The target is a DRBM domain-containing protein from Eubacteriales bacteria, and the sequence used here may be just one domain of it. The binding site runs along its first helix and the loop that follows, where aromatic and greasy side chains lie between charged patches.

Target sequence: MEARKAACKLAYEYIEKNHLYLTISDEIEEPSKEMAINQLEMLARRGYFAIPEYKYLKRHNENGNPVWEVHCYINEAPCSFYKIASSKKEAKKAVAYKMLQYVLENWN

Starting binder: SNERPSLRRRIQELARFMIALYHRLEELAEMAEGGDEEIIEMVEEYQDIHISSFATLLELEEEFEAAQ

Computed backbone of the complex, before any changes:
């Protein structure tokens, strides 16, 4: 058995034994509200969970002004979240960020 | 700086590279049994890369643990 072959096998076994693979938290270096929608989608496409689904509900605040309530669901998550903002996009970013924080804390 | 991967990220990327290289080495080693000198030389080169990468991996792990 060549010394090189034996050394490579030991290194491979060390990596496997110590679980040095990327985890969900390692996929996201800098979680951010601005990037959260894309970051969740990327995690789903890499197989951590199903593609997130969003529901958009038009509401009115205490002053009668229109606002958007946006819900975020992930099939594998035991809970969902919602956020309210003056625009759909801002509410979607906010709820995606809340869900992103949740999955980063709870997926391993 | 923020433009460079963290130590944790560097360790995991290097580990992924080494896993992929090891599997490639298994494939090439089977092909090398046919006696092709060019393939045999490639296997030895890739083994040397894998070994030096492991040394780098261990150094990065030491730095990461010291920063904990």
């Amino acid at each position: 058995m060549e010394a090189r072959k034996a050394a490579c096998k030991l290194a491979y076994e060390y990596i496997e034994k110590n679980h040095l693979y990327l985890t969900i938290s390692d996929e996201i270096e800098e979680p951010s509200k601005e990037m959260a929608i894309n970051q969740l989608e990327m995690l789903a496409r890499r197989g951590y969970f199903a593609i997130p689904e969003y529901k958009y509900l038009k509401r009115h605040n205490e002053n009668g002004n229109p606002v958007w309530e946006v819900h975020c669901y992930i099939n594998e998550a035991p809970c969902s979240f919602y956020k309210i903002a003056s625009s759909k996009k801002e509410a979607k970013k906010a709820v995606a960020y809340k869900m992103l924080q949740y999955v980063l804390e709870n997926w391993n | 700086s923020n433009e460079r991967p963290s130590l944790r990220r560097r360790i995991q990327e290097l580990a992924r590279f080494m896993i992929a290289l090891y599997h490639r080495l298994e494939e090439l080693a089977e092909m090398a049994e046919g006696g092709d000198e060019e393939i045999i030389e490639m296997v030895e080169e890739y083994q040397d890369i894998h070994i030096s990468s492991f040394a780098t991996l261990l150094e990065l792990e030491e730095e990461f643990e010291a920063a904990q």

The binder is a 68-residue minibinder that lays two helices against this site. Every structure and binding outcome here is a computed prediction, and none has been measured. Each round mutates the template, meaning the best design so far, which stays in place until a variant beats it.

In round 1, how does a binder with arginine in place of Gln12 and threonine in place of His50 compare with the template? Gln12, in the binder's first helix, packs against the target's Tyr21 and Leu22. His50, in the second, touches the target's Cys8.

Result: It probably underperforms. No reliable pose emerges, so neither mutation can be singled out.

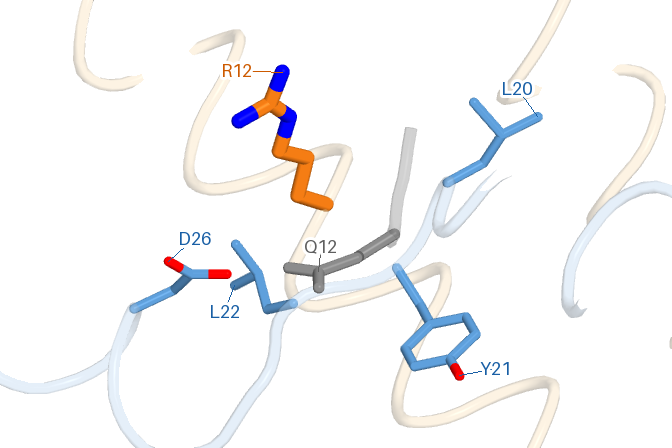
Arginine in place of Gln12 near the target's Tyr21 and Leu22, with the old side chain gray, the new one orange and target residues blue. Each close-up shows one of several predicted models, with close polar atoms joined by dashes; the text follows the consensus of the predictions, so the two can differ.

Does round 2, with glutamine in place of both Glu44 and Glu61, enhance affinity? Both sit in the second helix. Glu44 lies near the target's like-charged Glu2, while Glu61 packs against and hydrogen-bonds to the target's Tyr14.

Result: No, predicted affinity is comparable. Gln44 only grazes the target's Met1 and Arg4, and Gln61 keeps both interactions with Tyr14. That hydrogen bond apparently needs no charge.

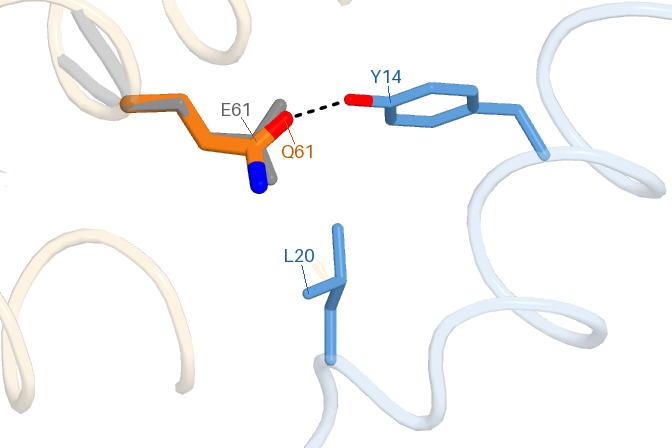
Glutamine in place of Glu61 by the target's Tyr14 and Leu20, with the old binder overlaid on the new pose.

Would round 3, with methionine in place of Glu44, loosen the binder's grip? This also removes the negative charge near the target's Glu2.

Result: No, the predicted grip stays about the same, though the pose is uncertain. Together with round 2, this suggests the repulsion costs little.

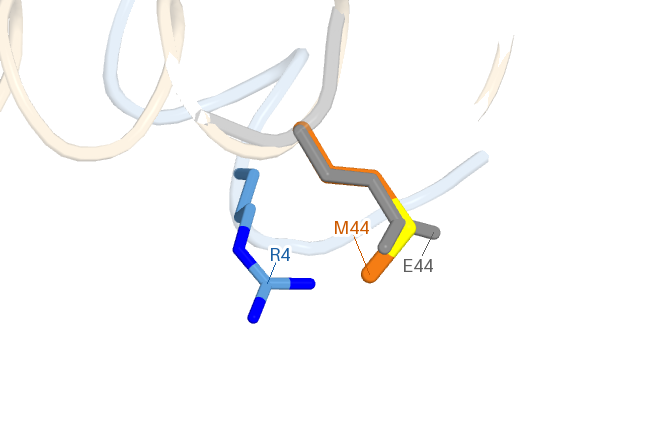
Methionine in place of Glu44 near the target's Arg4, overlaid on the earlier pose.

How does round 4 fare, with arginine in place of Ser6 and leucine in place of Ile51? Ser6, in the first helix, has no steady contact. Ile51, in the second, rests on the target's Arg4, Ala7 and Cys8.

Result: It probably falls short of the template, and its pose is unreliable. Leucine branches differently and may fit less well, but Arg6 could also be responsible.

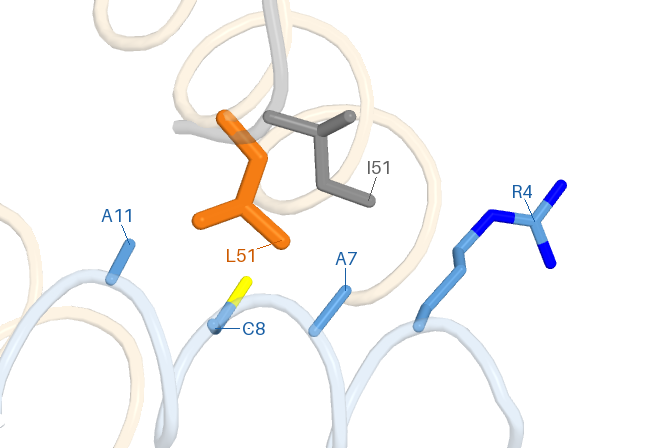
Leucine in place of Ile51 near the target's Arg4, Ala7 and Cys8, overlaid on the earlier pose.

Does round 5 raise affinity with arginine in place of Gln47 and lysine in place of Phe54? Along the second helix, Gln47 touches the target's Arg4 and Cys8, and Phe54 covers the target's Ala11 and Tyr14.

Result: No, predicted affinity drops, with no dependable pose. Either mutation could hurt, since one brings positive charge toward the target's Arg4 and the other puts a charge on a hydrophobic patch.

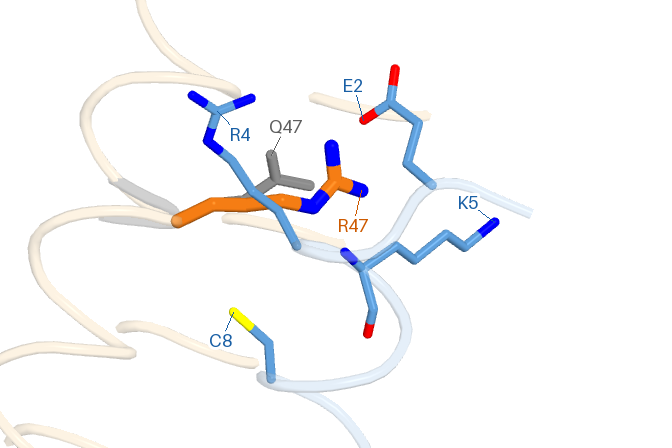
Arginine in place of Gln47 near the target's Arg4 and Lys5, overlaid on the earlier pose.

Would the grip slip in round 6, with glutamate in place of Gln47 and isoleucine in place of Leu58? Gln47 meets the target's Arg4 and Cys8, and Leu58, further along that helix, leans on the target's Tyr14.

Result: No, the modelled grip is about unchanged. The pair seems tolerated, but the pose is too uncertain to show how.

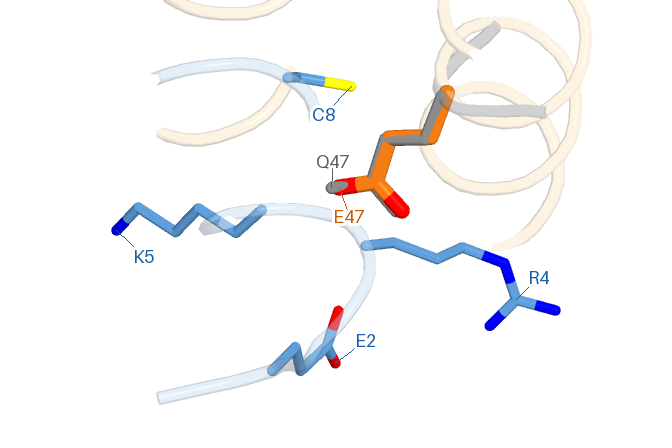
Glutamate in place of Gln47 near the target's Arg4 and Lys5, overlaid on the earlier pose.

How does round 7 compare, with leucine in place of Tyr22 and valine in place of Leu57? Tyr22, in the first helix, spans the target's Cys8, Lys9 and Tyr12. Leu57, in the second, touches the target's Ile15.

Result: It probably does worse than the template, and no trustworthy pose appears. Both replacements are smaller, so lost packing is a plausible cause.

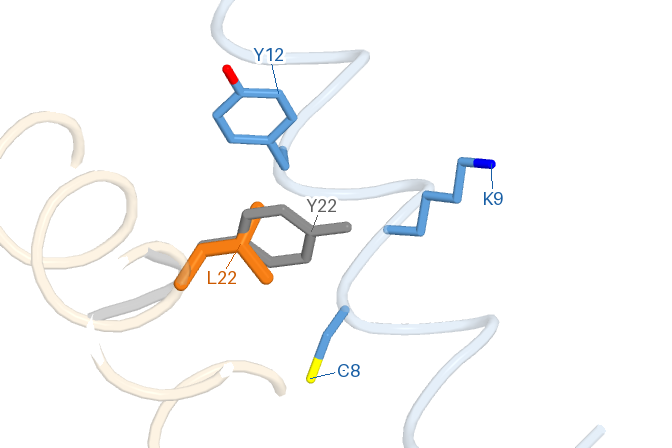
Leucine in place of Tyr22 near the target's Cys8, Lys9 and Tyr12, overlaid on the earlier pose.

Does proline in place of Gln12 enhance affinity in round 8? The glutamine lies against the target's loop at Tyr21 and Leu22.

Result: Yes, predicted affinity improves, and this becomes the template. Pro12 touches the same two residues, so the contacts alone don't explain the gain. Proline usually disrupts helices, but here its compact nonpolar ring, or a bend it introduces, may suit the loop.

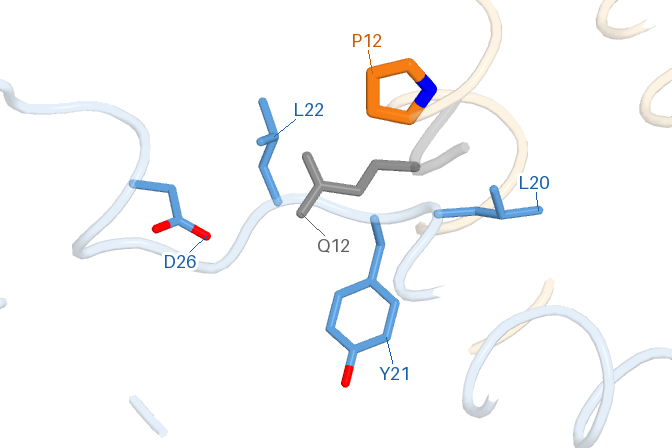
Proline in place of Gln12 beside the target's Tyr21 and Leu22.

Would phenylalanine in place of His50 weaken the grip in round 9? The histidine reaches only the target's Cys8.

Result: No, the predicted grip holds level. Phe50 extends to the target's Ala11 and Tyr12 as well, while the binder's Ala15 loses the target's Ile15. The extra contacts bring no clear gain.

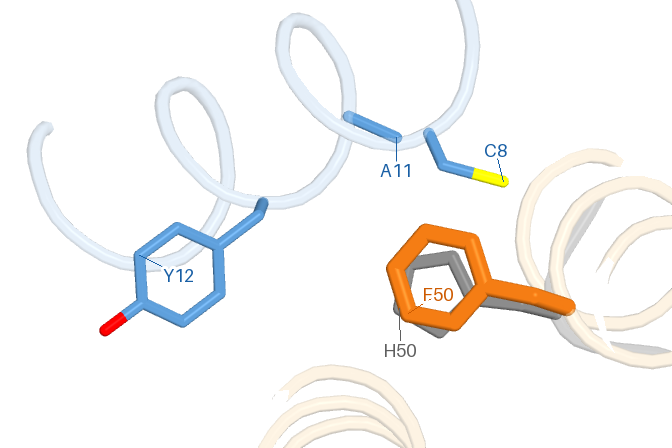
Phenylalanine in place of His50 against the target's Cys8, Ala11 and Tyr12.

How does round 10 measure up, with isoleucine in place of Asn2 and lysine in place of Arg16? Asn2, at the start of the first helix, has no steady partner. In the current template, Arg16 forms a salt bridge with the target's Glu27, hydrogen-bonds to its Arg46 backbone and Tyr48, and packs on that tyrosine.

Result: It probably outperforms the template, and both mutations carry forward. Ile2 has no steady contact yet, and Lys16 packs on the target's Tyr21. The binder's Arg8 takes over the salt bridge to Glu27, which its Arg9 also gives up, and its Pro5 meets the target's Tyr48 and Glu76. This rearrangement may be the benefit, though neither mutation can claim it alone.

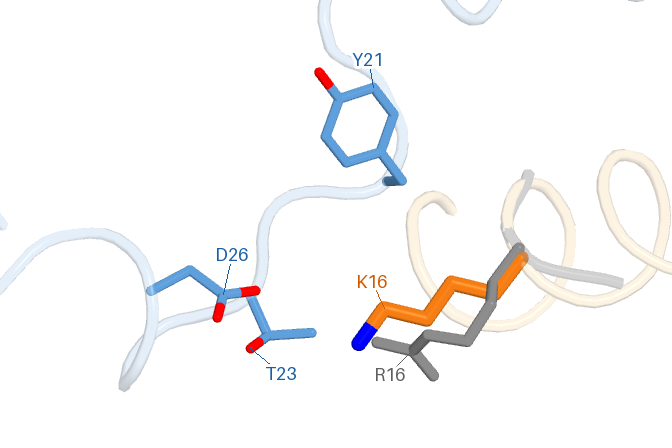
Lysine in place of Arg16 near the target's Tyr21, Thr23 and Asp26, with the old binder overlaid on the new pose.

Does glutamate in place of Lys16 increase affinity in round 11? The lysine rests on the target's Tyr21.

Result: No, predicted affinity falls sharply. Glu16 keeps that contact and adds packing and a backbone hydrogen bond with the target's Leu22. However, the binder's Arg8 loses the target's Gly47, and Pro12 loses the target's Thr23. A negative charge may be unwelcome near a loop leading to the target's Asp26 and Glu27.

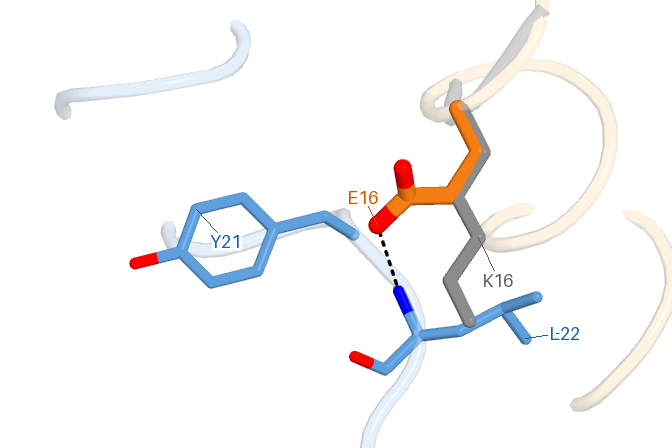
Glutamate in place of Lys16 by the target's Tyr21 and Leu22, with the old binder overlaid on the new pose.

In round 12, would phenylalanine in place of His50 cost the current template any grip? The histidine still touches just the target's Cys8.

Result: No, the expected grip is much the same. The ring again adds the target's Ala11 and Tyr12, while the binder's Ile51 loses the target's Ala7, so gains and losses may cancel.

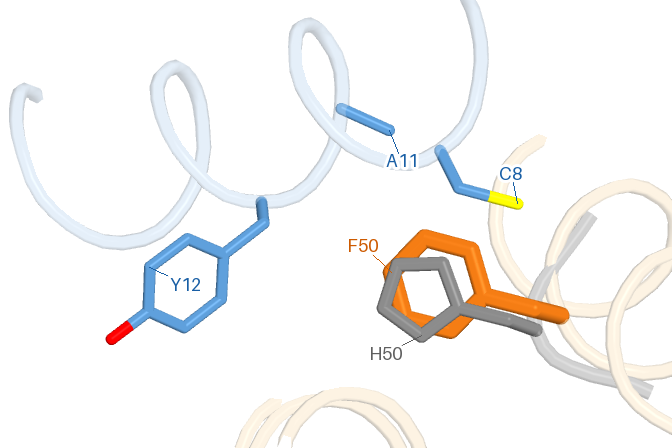
Phenylalanine in place of His50 next to the target's Cys8, Ala11 and Tyr12.

How does round 13 compare, with alanine in place of Pro5 and phenylalanine in place of His50? Pro5, early in the first helix, touches the target's Tyr48 and Glu76, and His50 touches the target's Cys8.

Result: It probably outperforms the template by a wide margin, and it takes over. Ala5 keeps only Glu76, which gains a hydrogen bond from the backbone of the binder's Ser1. Phe50 covers the target's Cys8, Ala11 and Tyr12. Since Phe50 alone changes little, Ala5 seems to matter, by itself or in combination. Removing proline may let the helix tip settle against the target.

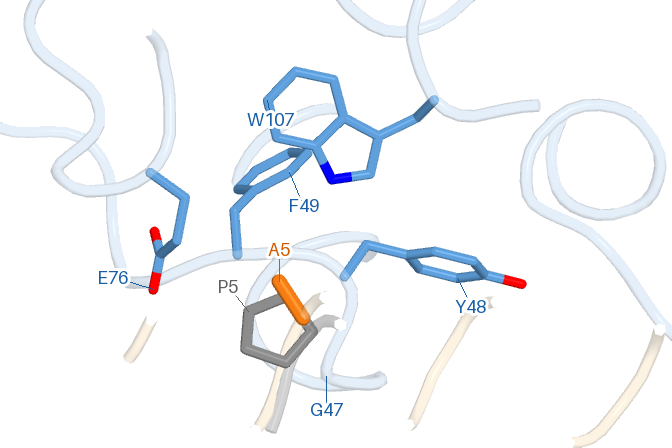
Alanine in place of Pro5 near the target's Tyr48, Glu76 and Trp107.

Does round 14 enhance affinity with leucine in place of Pro12 and valine in place of Ile51? Pro12 now contacts the target's Tyr21, Leu22 and Thr23, and Ile51 its Arg4 and Cys8.

Result: No, predicted affinity is greatly diminished. Leu12 keeps the same partners, but Val51 only brushes Cys8. The binder's Arg8 loses its salt bridge to the target's Glu27, and Arg9 leaves the target's Trp107. A shifted first helix, thinner packing at position 51, or both could be responsible.

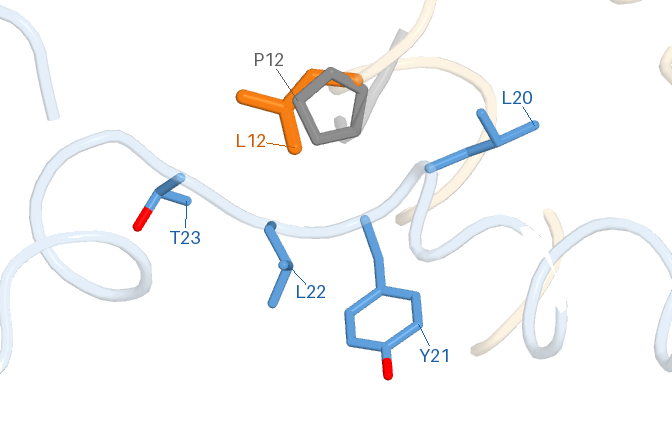
Leucine in place of Pro12 against the target's Tyr21, Leu22 and Thr23.

Would round 15 lose grip with serine in place of Arg8 and leucine in place of Phe50? From the first helix, Arg8 pairs with the target's Glu27, packs on its Gly47 and Tyr48, and hydrogen-bonds to Tyr48 and the backbones of Leu22 and Arg46. Phe50 covers the target's Cys8, Ala11 and Tyr12.

Result: Yes, the predicted grip loosens dramatically. Ser8 retains only packing on Tyr48, and Leu50 only Cys8. Losing arginine's polar network is the likelier cause, though this pair cannot prove it.

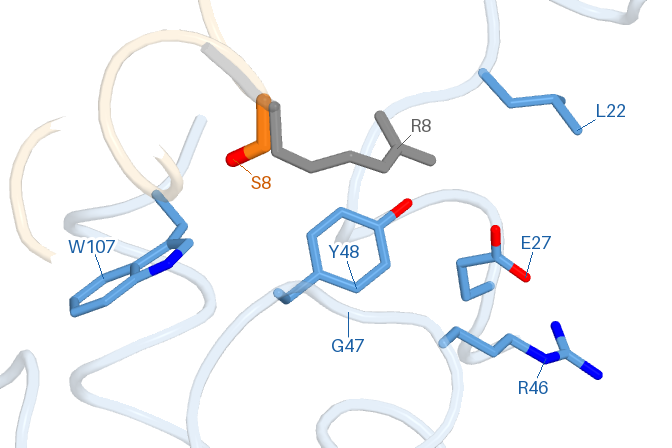
Serine in place of Arg8 near the target's Glu27, Arg46 and Tyr48.

How does round 16 fare, with glutamate in place of Gln47 and leucine in place of Phe50? Gln47 lies on the target's Arg4 and Cys8, and Phe50 on its Cys8, Ala11 and Tyr12.

Result: It probably matches the template. Glu47 adds a salt bridge to Arg4, while Leu50 again reaches only Cys8. Unless that bridge masks a loss, leucine is tolerated here, which points further toward Ser8 as the problem in round 15.

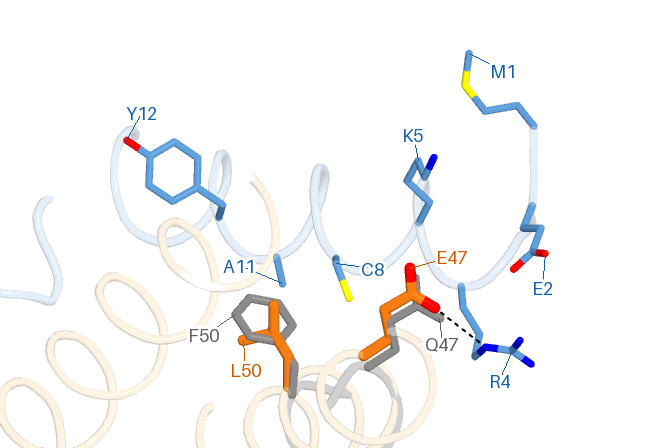
Glutamate in place of Gln47 and leucine in place of Phe50 by the target's Arg4, Cys8 and Tyr12.

Does lysine in place of Glu61 improve affinity in round 17? Glu61 hydrogen-bonds to the target's Tyr14 and packs on both it and Leu20.

Result: No, predicted affinity is comparable. Lys61 keeps only Leu20, suggesting that the hydrogen bond is dispensable.

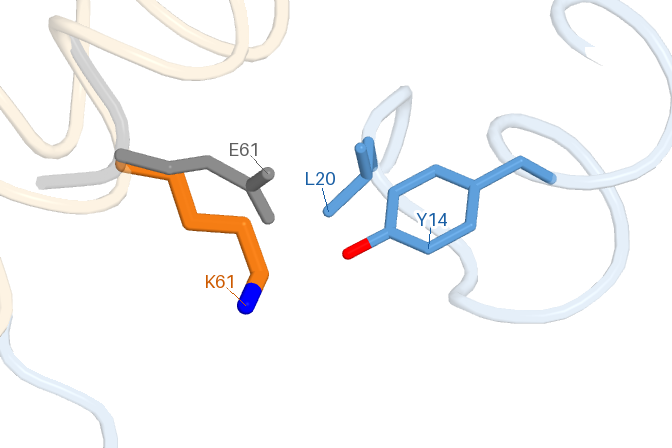
Lysine in place of Glu61 near the target's Tyr14 and Leu20.

The best design overall comes from round 13 and carries Ile2, Ala5, Pro12, Lys16 and Phe50. It is predicted to bind far better than the starting binder, with a confidently modelled interface.

Final binder: SIERASLRRRIPELAKFMIALYHRLEELAEMAEGGDEEIIEMVEEYQDIFISSFATLLELEEEFEAAQ

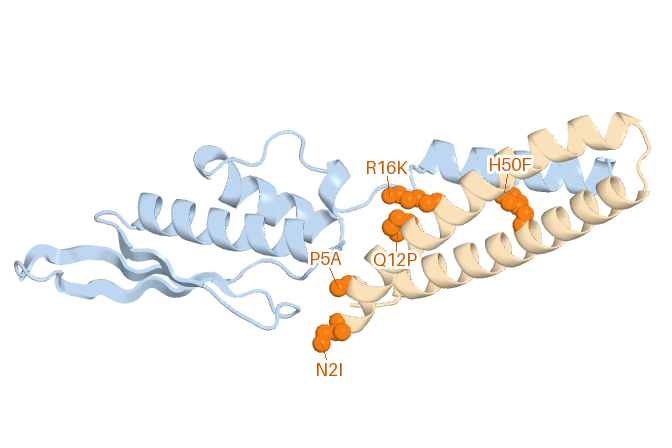
The whole final complex, with the target pale blue, the binder pale orange and side chains that differ from the start as orange spheres.

So what does this target want? Along its first helix, the predictions favor broad hydrophobic cover from the binder's Ile19, Tyr22, Ile51, Phe54 and Leu57, with Asp48 pairing with the target's Arg4. Variants that shrink, reshape or add charge to this patch at positions 22, 51, 54 or 57 fare worse, although each carries a second mutation. Position 50 accepts phenylalanine and apparently leucine, and positions 44 and 61 are forgiving.

Around the target's loops, the predictions favor a compact proline at binder position 12, an arginine at 8 to reach the target's Glu27 and nearby backbone, and alanine at 5, tested alongside Phe50, next to the target's Glu76. They favor lysine at 16 and argue strongly against glutamate there, even though it makes more contacts of its own.